# Mutating a nanobody against an AsnC/Lrp ligand-binding domain

A phenylalanine on one of the target's helices lies at the heart of this site, with charged residues around it and a strand running nearby. The target is an AsnC/Lrp ligand-binding domain protein from Candidatus Bathyarchaeota, and the binder is a 125-residue nanobody. Every structure and binding effect described here is computed, not measured.

Target sequence: MEQALILGKISHRVPKDIINKFRKIRGVSEANLIFGPYDFYATIQTETKERMGDIAFQIRSIEGVLDSLTCYVVSFSDIRPEATGSGIE

Starting binder: QVQLVESGGGSVQAGGSLRLSCAASGTLSGMDAVGWFRQAPGKEREGVAALFNSDGSTYYADSVKGRFTVSLDNAKNTVYLQMNSLKPEDTALYYCAALGQEPGFGYVYILKFYWGQGTQVTVSA

Predicted starting complex, target first:
């Protein structure tokens, strides 16, 4: 199961129910409005990393989405050489 | 880096057809997705059509299904939008877009949208 985080900005001209449109997309596990430099987040779970692009494109295609950034989620075991097979206690 | 240049826009009467082209400086077949967005006057940019690299499937907005066809010519590194049965509500600035992976920070990769500058399509009644 592959995971990603999408952060994005929303036009002030669109209704707040835009978040429900994100939640209807297959592969979006969670989406909410936030305060900060971005206006929303969405979490993505998919079978493959290739399908993350499909979902990112679909979110960006919704009228009112002004910008988005998609970050792949990695586990620390994928980054550290000694993490594999050793952490069972 | 990918640079995208659209062409083929213009004015046409309702019911007419246009074919938009988008030439790219980088390989489009290696992108996660390629396609087209549009922005009508007074509205926000919206997705129109896309090709997804994950399974070769296509996406179309409901308003254009059955009328528009997106395609990719890998040999010419060009994505097309065939627009048939055009309506006045299709009047917009049309943007080519590509979504690709880019090195982020350290071990992290991000997906980045690359945009063309747009080509105007005007459909008169």
């Amino acid at each position: 199961m592959e995971q990603a985080l999408i952060l994005g900005k929303i036009s002030h001209r669109v209704p707040k129910d835009i978040i429900n449109k994100f939640r209807k997309i297959r592969g979006v596990s969670e989406a909410n409005l936030i305060f900060g430099p971005y206006d929303f987040y969405a979490t993505i779970q998919t079978e493959t990393k290739e399908r993350m692009g499909d979902i990112a494109f679909q979110i960006r295609s919704i009228e009112g989405v002004l910008d988005s950034l998609t970050c792949y989620v990695v586990s620390f075991s994928d980054i550290r050489p000694e993490a594999t097979g050793s952490g069972i206690e | 880096q990918v640079q995208l240049v659209e062409s083929g826009g213009g004015s046409v009467q309702a019911g007419g057809s246009l074919r938009l082209s988008c030439a790219a400086s980088g390989t489009l077949s290696g992108m996660d997705a390629v396609g087209w967005f549009r922005q009508a006057p007074g509205k926000e940019r919206e997705g129109v059509a896309a090709l997804f690299n994950s399974d070769g499937s296509t996406y179309y907005a409901d308003s254009v299904k059955g009328r528009f066809t997106v395609s990719l010519d890998n040999a010419k590194n060009t994505v097309y939008l065939q627009m048939n049965s055009l309506k006045p509500e299709d009047t917009a600035l049309y943007y080519c877009a590509a979504l690709g992976q880019e090195p982020g920070f350290g071990y992290v990769y991000i997906l980045k949208f690359y945009w063309g500058q747009g080509t105007q399509v005007t459909v008169s009644a």

Numbering is sequential along each chain, with no antibody scheme. That phenylalanine is the target's Phe57, and the binder surrounds it with Ala33, Phe37, Ala50, Phe52, Leu99 and Phe113. The binder's third loop, CDR3, reaches the target's strand from Ser68 to Tyr72. Each trial mutates the best design so far, initially the starting binder, and is compared with it.

## Trial 1: L111N

The binder's Leu111, in CDR3, pairs its backbone with the target's Thr70 and packs against Thr70 and Tyr72. As long as L111N is included on its own, the binder is predicted to underperform the starting design. No reliable pose emerges. In this loop arrangement, a small amide probably cannot replace leucine's nonpolar packing.

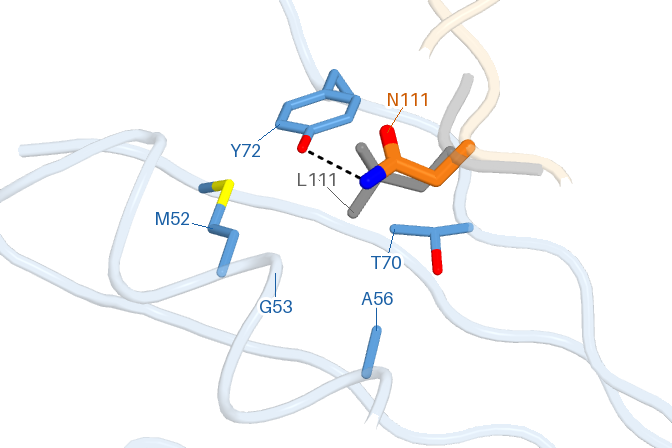
L111N near the target's Thr70 and Tyr72, with the old side chain gray, the new one orange and target residues blue. In every panel, a dashed line is a polar contact in that particular model; a bond that most other predictions lack is treated as absent in the text.

## Trial 2: D32S and L111N

This trial pairs L111N with a mutation of the binder's Asp32, a CDR1 residue that grazes the target's Gly53 and Tyr72. The computed result is weaker binding. The placement is again uncertain, and since L111N alone does the same, we learn little about serine.

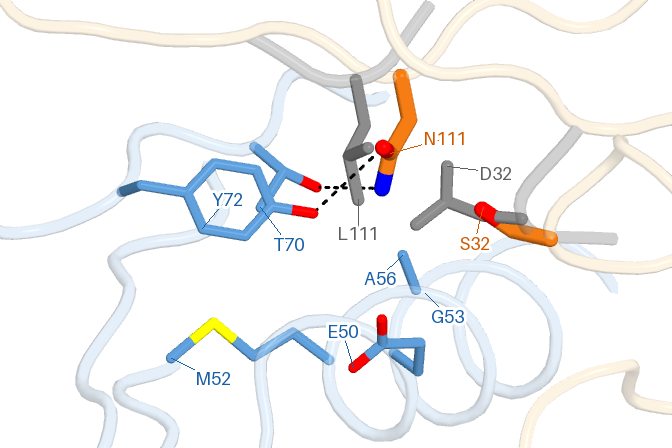
L111N and D32S near the target's Gly53, Thr70 and Tyr72.

## Trial 3: D32S and S54E

D32S now accompanies a mutation in CDR2, where the binder's Ser54 touches the target's Glu50 and hydrogen-bonds to Asp54. When both are introduced, predicted binding is weakened. The complex is poorly defined. A glutamate beside two acidic residues plausibly meets repulsion, though it is not tested alone.

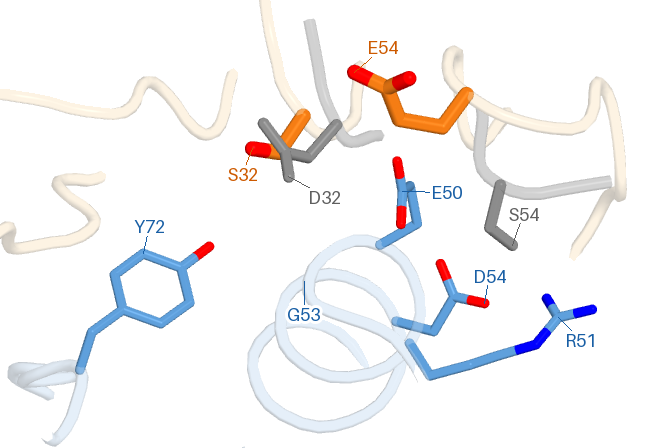
S54E and D32S near the target's Glu50, Gly53 and Asp54.

## Trial 4: I110R, L111D and F113D

Three CDR3 residues acquire charges. The binder's Ile110 rests on the target's Leu69, Leu111 on Thr70 and Tyr72, and Phe113 on Phe57 and Arg60. The variant is predicted to destabilize binding and has no dependable pose. Burying aspartates in place of nonpolar side chains is likely costly, but the three effects cannot be separated.

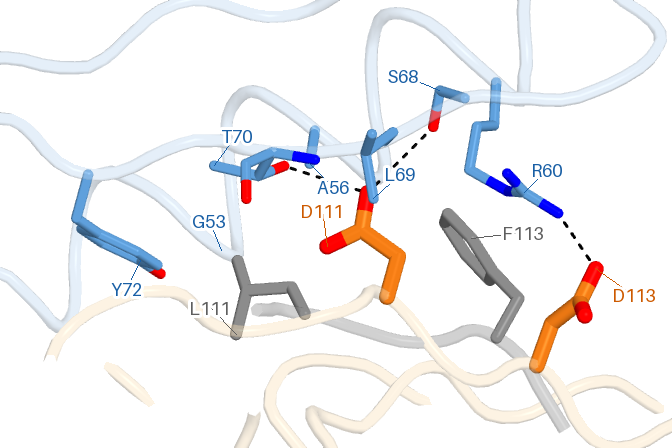
L111D and F113D near the target's Arg60, Thr70 and Tyr72.

## Trial 5: D32Y, Y59H and F113R

The binder's Asp32 and Tyr59 only brush the target, the latter at Ser61, while Phe113 lies against the target's Phe57 and Arg60. The computed verdict is reduced binding. With no trustworthy structure, F113R is only a suspect: it removes an aromatic ring and brings positive charge toward the target's Arg60.

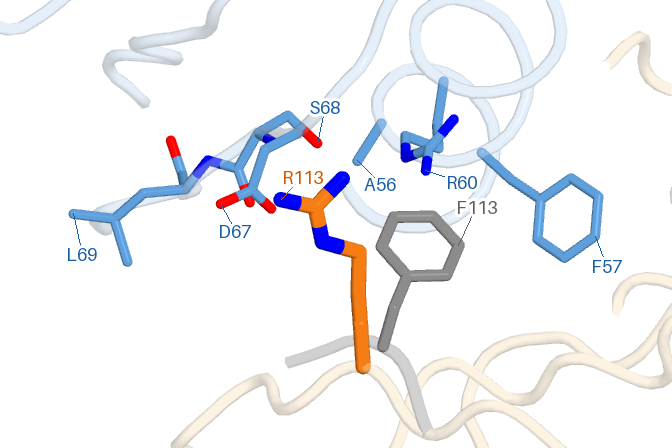
F113R near the target's Phe57 and Arg60, with the variant laid onto the earlier design's pose.

## Trial 6: Q101K and L111N

The binder's Gln101, in CDR3, hydrogen-bonds to and packs against the target's Tyr72, which Leu111 also touches. Following both mutations, predicted affinity decreases. The binder finds no clear position, so lysine does not appear to compensate for L111N here.

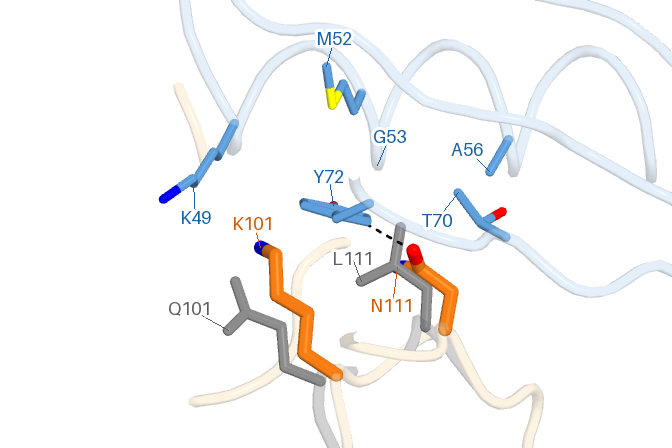
L111N and Q101K near the target's Thr70 and Tyr72.

## Trial 7: D55M and L99F

The binder's Asp55, in CDR2, sits near the like-charged Asp54 of the target, and Leu99, in CDR3, packs against the target's Gly53 and Phe57. With this pair included, the binder is expected to trail the best design so far. Its pose is unresolved. Any relief from removing the charge may be outweighed by a ring crowding the helix.

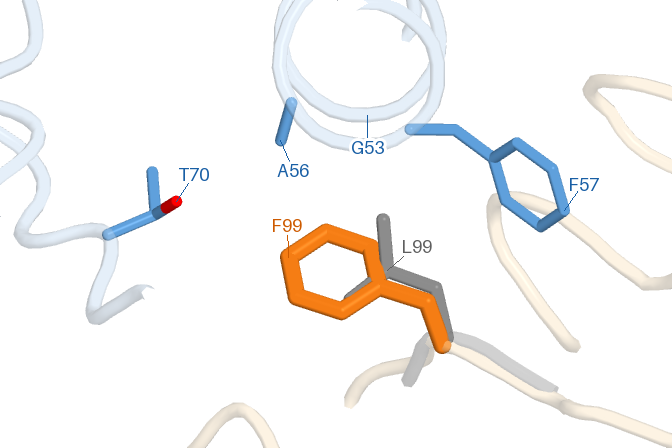
L99F near the target's Gly53 and Phe57, with the variant laid onto the earlier design's pose.

## Trial 8: F52S, Y107K and L111F

The binder's Phe52, in CDR2, covers the target's Asp54 and Phe57. In CDR3, Tyr107 touches the target's Ile79, and Leu111 meets Thr70 and Tyr72. The computation gives weaker binding, with no credible pose. Stripping a ring from beside the target's Phe57 could be responsible, as could either CDR3 mutation.

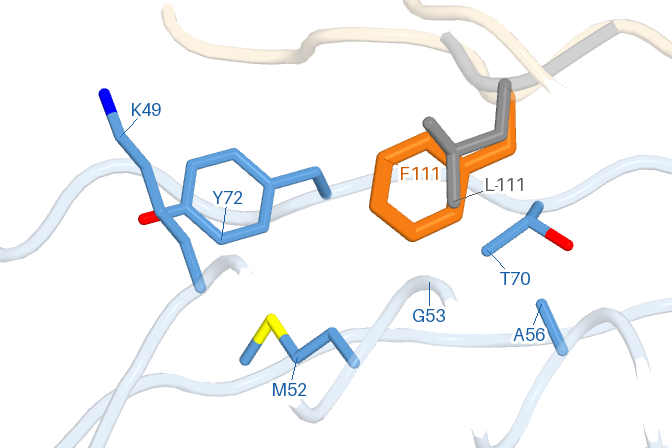
L111F near the target's Met52, Thr70 and Tyr72.

## Trial 9: A50V

The binder's Ala50, in CDR2, sits directly against the target's Phe57. When A50V is introduced, modelled binding is weakened, and the placement becomes doubtful. Valine adds just two methyl groups, which suggests there is little spare room beside the ring.

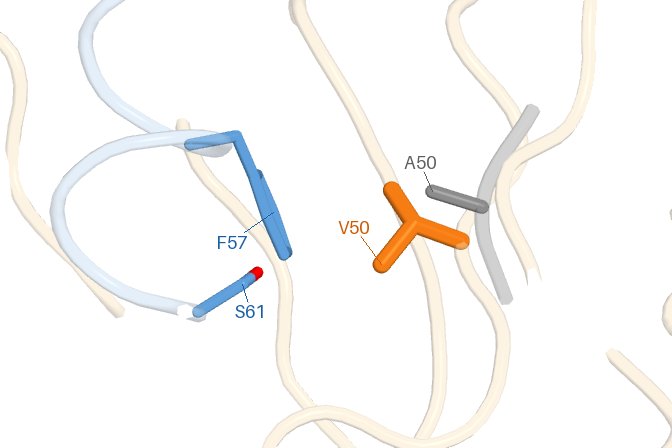
A50V near the target's Phe57 and Ser61.

## Trial 10: L111K

Lysine replaces the binder's Leu111 against the target's Thr70 and Tyr72. This mutation is predicted to be destabilizing for binding, and no convincing complex forms. Lysine has a long hydrocarbon stem, but its charged tip probably suits this largely uncharged patch poorly.

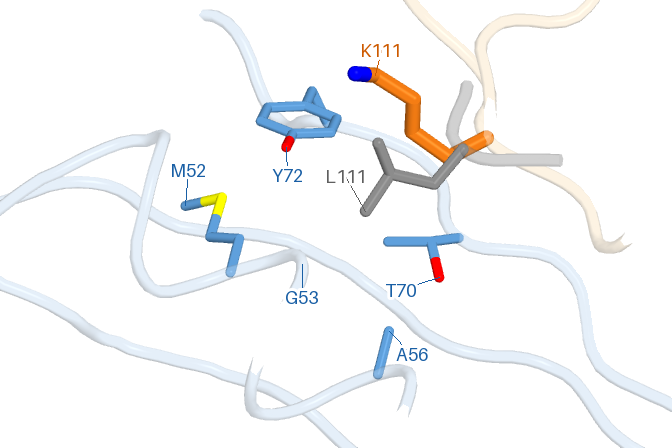
L111K near the target's Ala56, Thr70 and Tyr72.

## Trial 11: Q101K, I110R and L111N

The binder's Gln101 hydrogen-bonds to the target's Tyr72, Ile110 packs against Leu69, and Leu111 pairs with Thr70. The computed verdict on mutating all three is improved binding, and this becomes the best design so far.

The loop now meets the strand in a different register. The binder's Asn111 pairs its backbone with the target's Ser68 and hydrogen-bonds to Ser68 and Thr70. The binder's Tyr109 takes over the pairing with Thr70, and Tyr107 pairs with Tyr72. Arg110 still packs against the target's Leu69, while Lys101 only skims Tyr72. The binder's Phe52 and Tyr59 also gain contact with the target's Gln58.

This variant differs from trial 6 only by I110R, so arginine makes the difference in this background. It may favor the shifted register, which gives asparagine polar partners. The same mutation can thus fare differently depending on its neighbors.

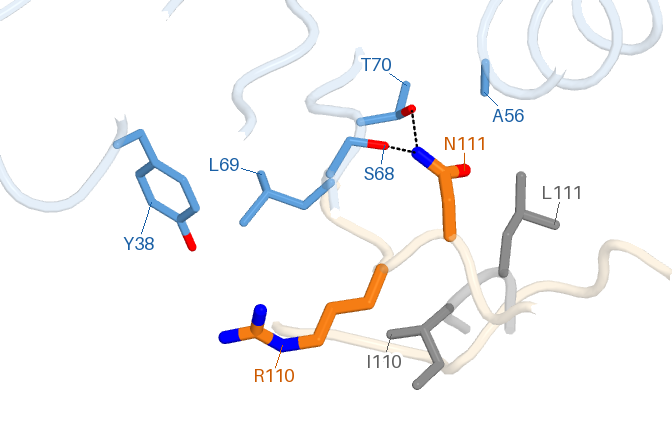
L111N and I110R near the target's Ser68, Leu69 and Thr70, with the old binder laid onto the new pose.

## Trial 12: F52W, S57Y and Y109I

The binder's Phe52 packs against the target's Asp54, Phe57 and Gln58, while its Ser57 has no lasting contact. Its Tyr109 pairs with the target's Thr70 and lies against Tyr72. Following these mutations, predicted affinity decreases sharply, and the pose is no longer reliable. Tryptophan may crowd the helix, or isoleucine may fail to replace the ring on the strand.

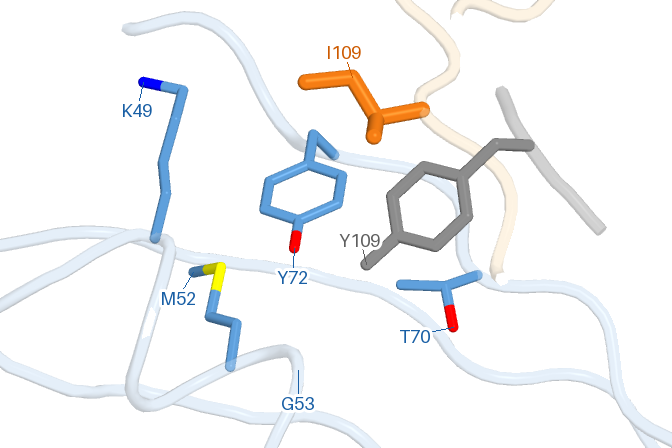
Y109I near the target's Thr70 and Tyr72.

## Trial 13: V108L and F113D

In CDR3, the binder's Val108 touches the target's Cys71, and Phe113 rests on Phe57 and Arg60. With both mutations included, the binder is predicted to fall far behind the best design so far. No firm pose remains. Aspartate might have paired with the target's Arg60, but losing the ring probably costs more, and leucine's part is unknown.

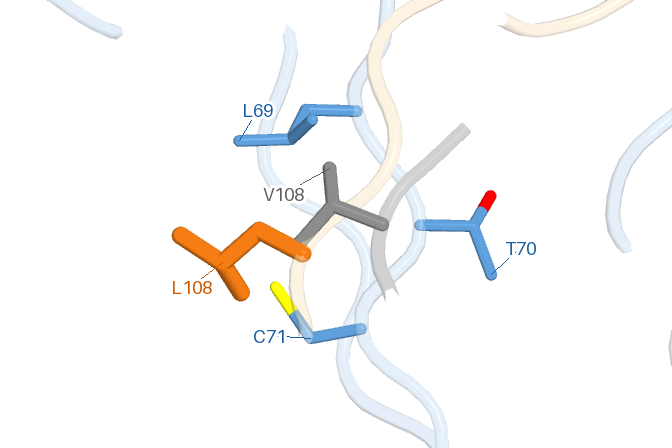
V108L near the target's Leu69, Thr70 and Cys71.

## Trial 14: N111T

The binder's Asn111 hydrogen-bonds to the target's Ser68 and Thr70. The computed result for N111T is much weaker binding, without a settled pose. Threonine is also polar, but it is shorter and branches near the backbone, so it probably cannot reproduce the amide's bonds.

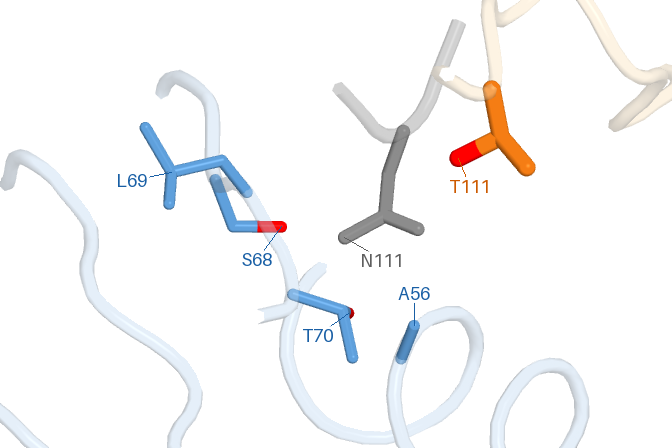
N111T near the target's Ser68 and Thr70, with the variant laid onto the earlier design's pose.

## Trial 15: D32S

The binder's Asp32 now packs against the target's Gly53. When D32S is introduced alone, predicted binding improves, and the mutation is carried forward.

Ser32 only lightly touches the target's Glu50, Gly53 and Asp54, so the benefit may come from removing a negative charge near two acids. Elsewhere, the binder's Glu102 meets the target's Tyr72, Tyr107 hydrogen-bonds to the backbone of Asp78, and Arg110 forms a salt bridge with Asp67. In trials 2 and 3, the accompanying mutations or the earlier loop arrangement may have masked serine's effect.

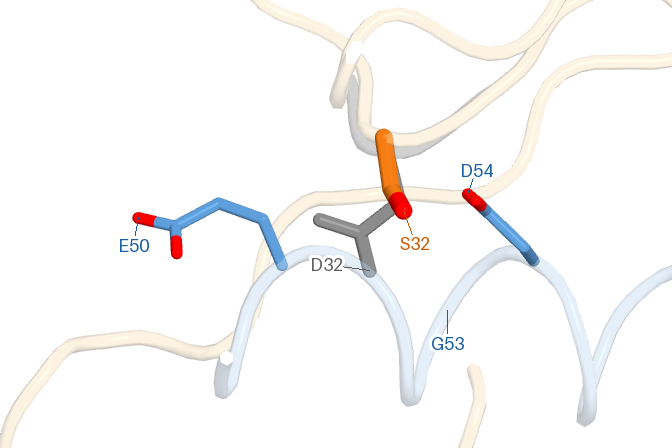
D32S near the target's Glu50, Gly53 and Asp54.

## Trial 16: N111D and F113L

The binder's Asn111 bonds to the target's Ser68 and Thr70, and Phe113 packs against Phe57 and Arg60. The variant is predicted to be strongly destabilizing for binding, and its placement is uncertain. Both mutations look conservative, yet aspartate loses the amide's hydrogen-bond donor and leucine lacks a flat ring. Either could matter.

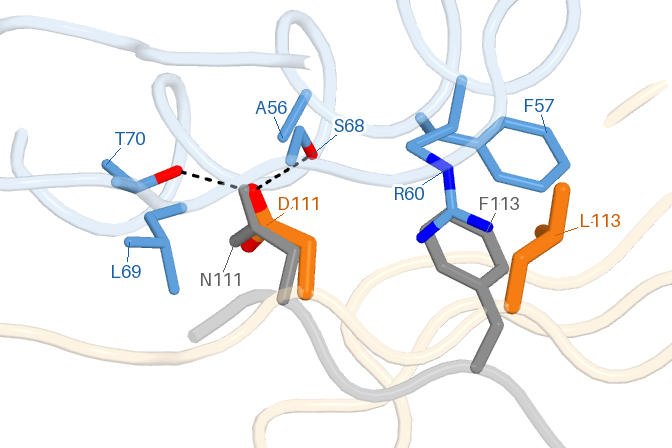
N111D and F113L near the target's Phe57, Arg60, Ser68 and Thr70.

## Trial 17: S54I

The binder's Ser54 touches the target's Glu50 and Arg51 and hydrogen-bonds to Asp54. The computed verdict on S54I is greatly reduced binding, with no well-defined complex. Isoleucine removes the hydroxyl and adds nonpolar bulk among charges. Together with trial 3, this suggests a small polar residue fits best.

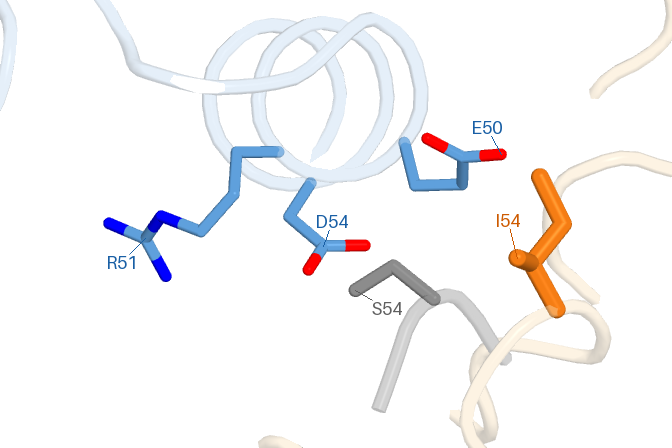
S54I near the target's Glu50, Arg51 and Asp54.

## Trial 18: Y107M and N111K

The binder's Tyr107 pairs with the target's Tyr72, packs against Val74 and Ile79, and bonds to the backbone of Asp78. Its Asn111 holds the target's Ser68 and Thr70. Following both mutations, predicted affinity drops steeply, and no dependable pose is found. Losing the amide is a plausible cause, given trial 14, though methionine's effect is not isolated.

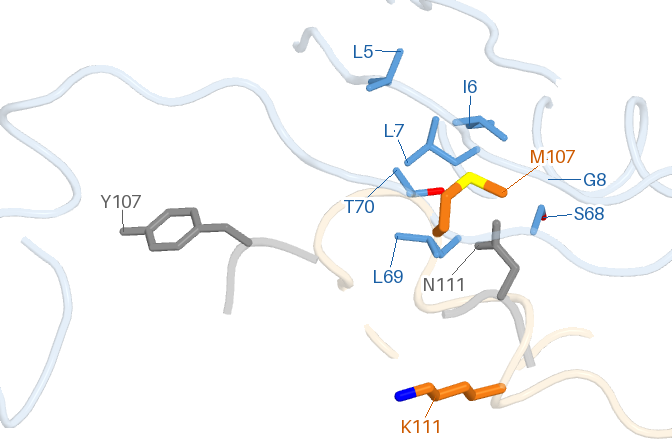
Y107M and N111K near the target's Ser68, Leu69 and Thr70, with the variant laid onto the earlier design's pose.

## Trial 19: Y107G and V108S

The binder's Tyr107 reaches the target's Tyr72, Val74, Asp78 and Ile79, while Val108 touches Cys71. With both mutations included, the binder is predicted to outbind the best design so far, and both are kept.

Ser108 retains contact with the target's Cys71, but Gly107 merely brushes Thr70 and Tyr72. The binder's Glu102 loses its contact with the target's Tyr72, and Arg110 its salt bridge to Asp67. These contacts do not explain the gain. Smaller residues may relieve strain in the loop, but neither mutation can be credited alone.

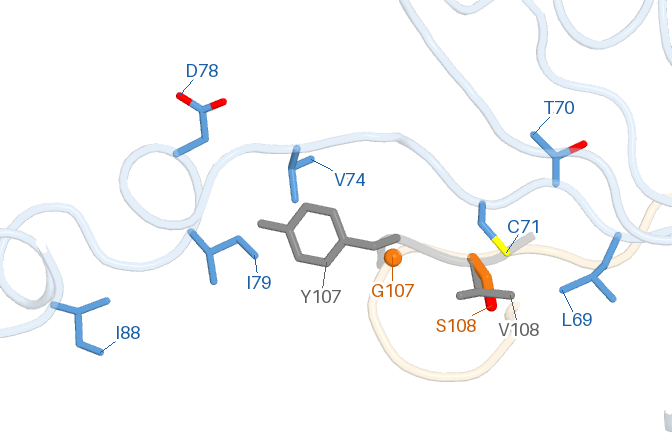
Y107G and V108S near the target's Thr70, Cys71, Val74 and Ile79.

## The resulting design

The best design overall comes from trial 19 and carries D32S, Q101K, Y107G, V108S, I110R and L111N. It is predicted to bind far better than the starting binder, and its interface is modelled with confidence.

Final binder: QVQLVESGGGSVQAGGSLRLSCAASGTLSGMSAVGWFRQAPGKEREGVAALFNSDGSTYYADSVKGRFTVSLDNAKNTVYLQMNSLKPEDTALYYCAALGKEPGFGGSYRNKFYWGQGTQVTVSA

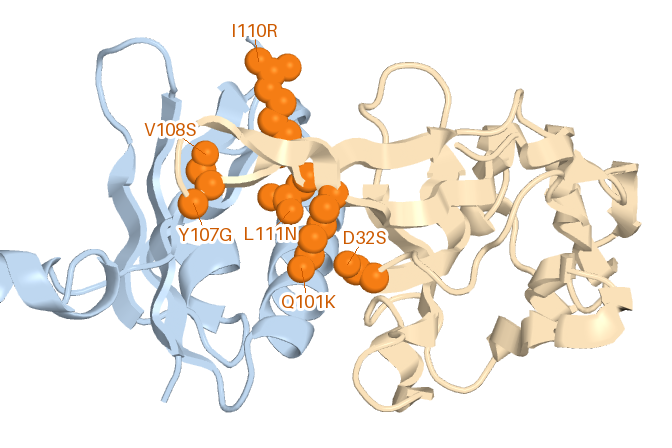
The whole final complex, with the target pale blue, the binder pale orange and side chains that differ from the start as orange spheres.

## What this target wants from a binder

The predictions favor a close-fitting nonpolar cradle for the target's Phe57. That means small alanines at binder positions 33 and 50, leucine at 99, and phenylalanines at 37, 52 and 113. The binder's Phe37, Phe113 and Trp115 also cover the target's Arg60, while framework residues Glu44 and Gly47, never mutated here, add hydrogen bonds.

Along the strand, the predictions favor backbone pairing of the binder's Tyr109 with the target's Thr70, and of Asn111 with Ser68. The amide at 111 is favored in the company of Arg110 and Lys101. Small residues at 107 and 108 do well as a pair. Near the target's Glu50 and Asp54, serine is favored at binder positions 32 and 54.

The modelled outcomes argue against extra bulk at binder position 50, acidic or large nonpolar side chains at 54, and replacing Asn111 once it pairs with the target's Ser68. Every variant lacking the binder's Phe113 also fares worse, although each carries other mutations, so that warning is less certain.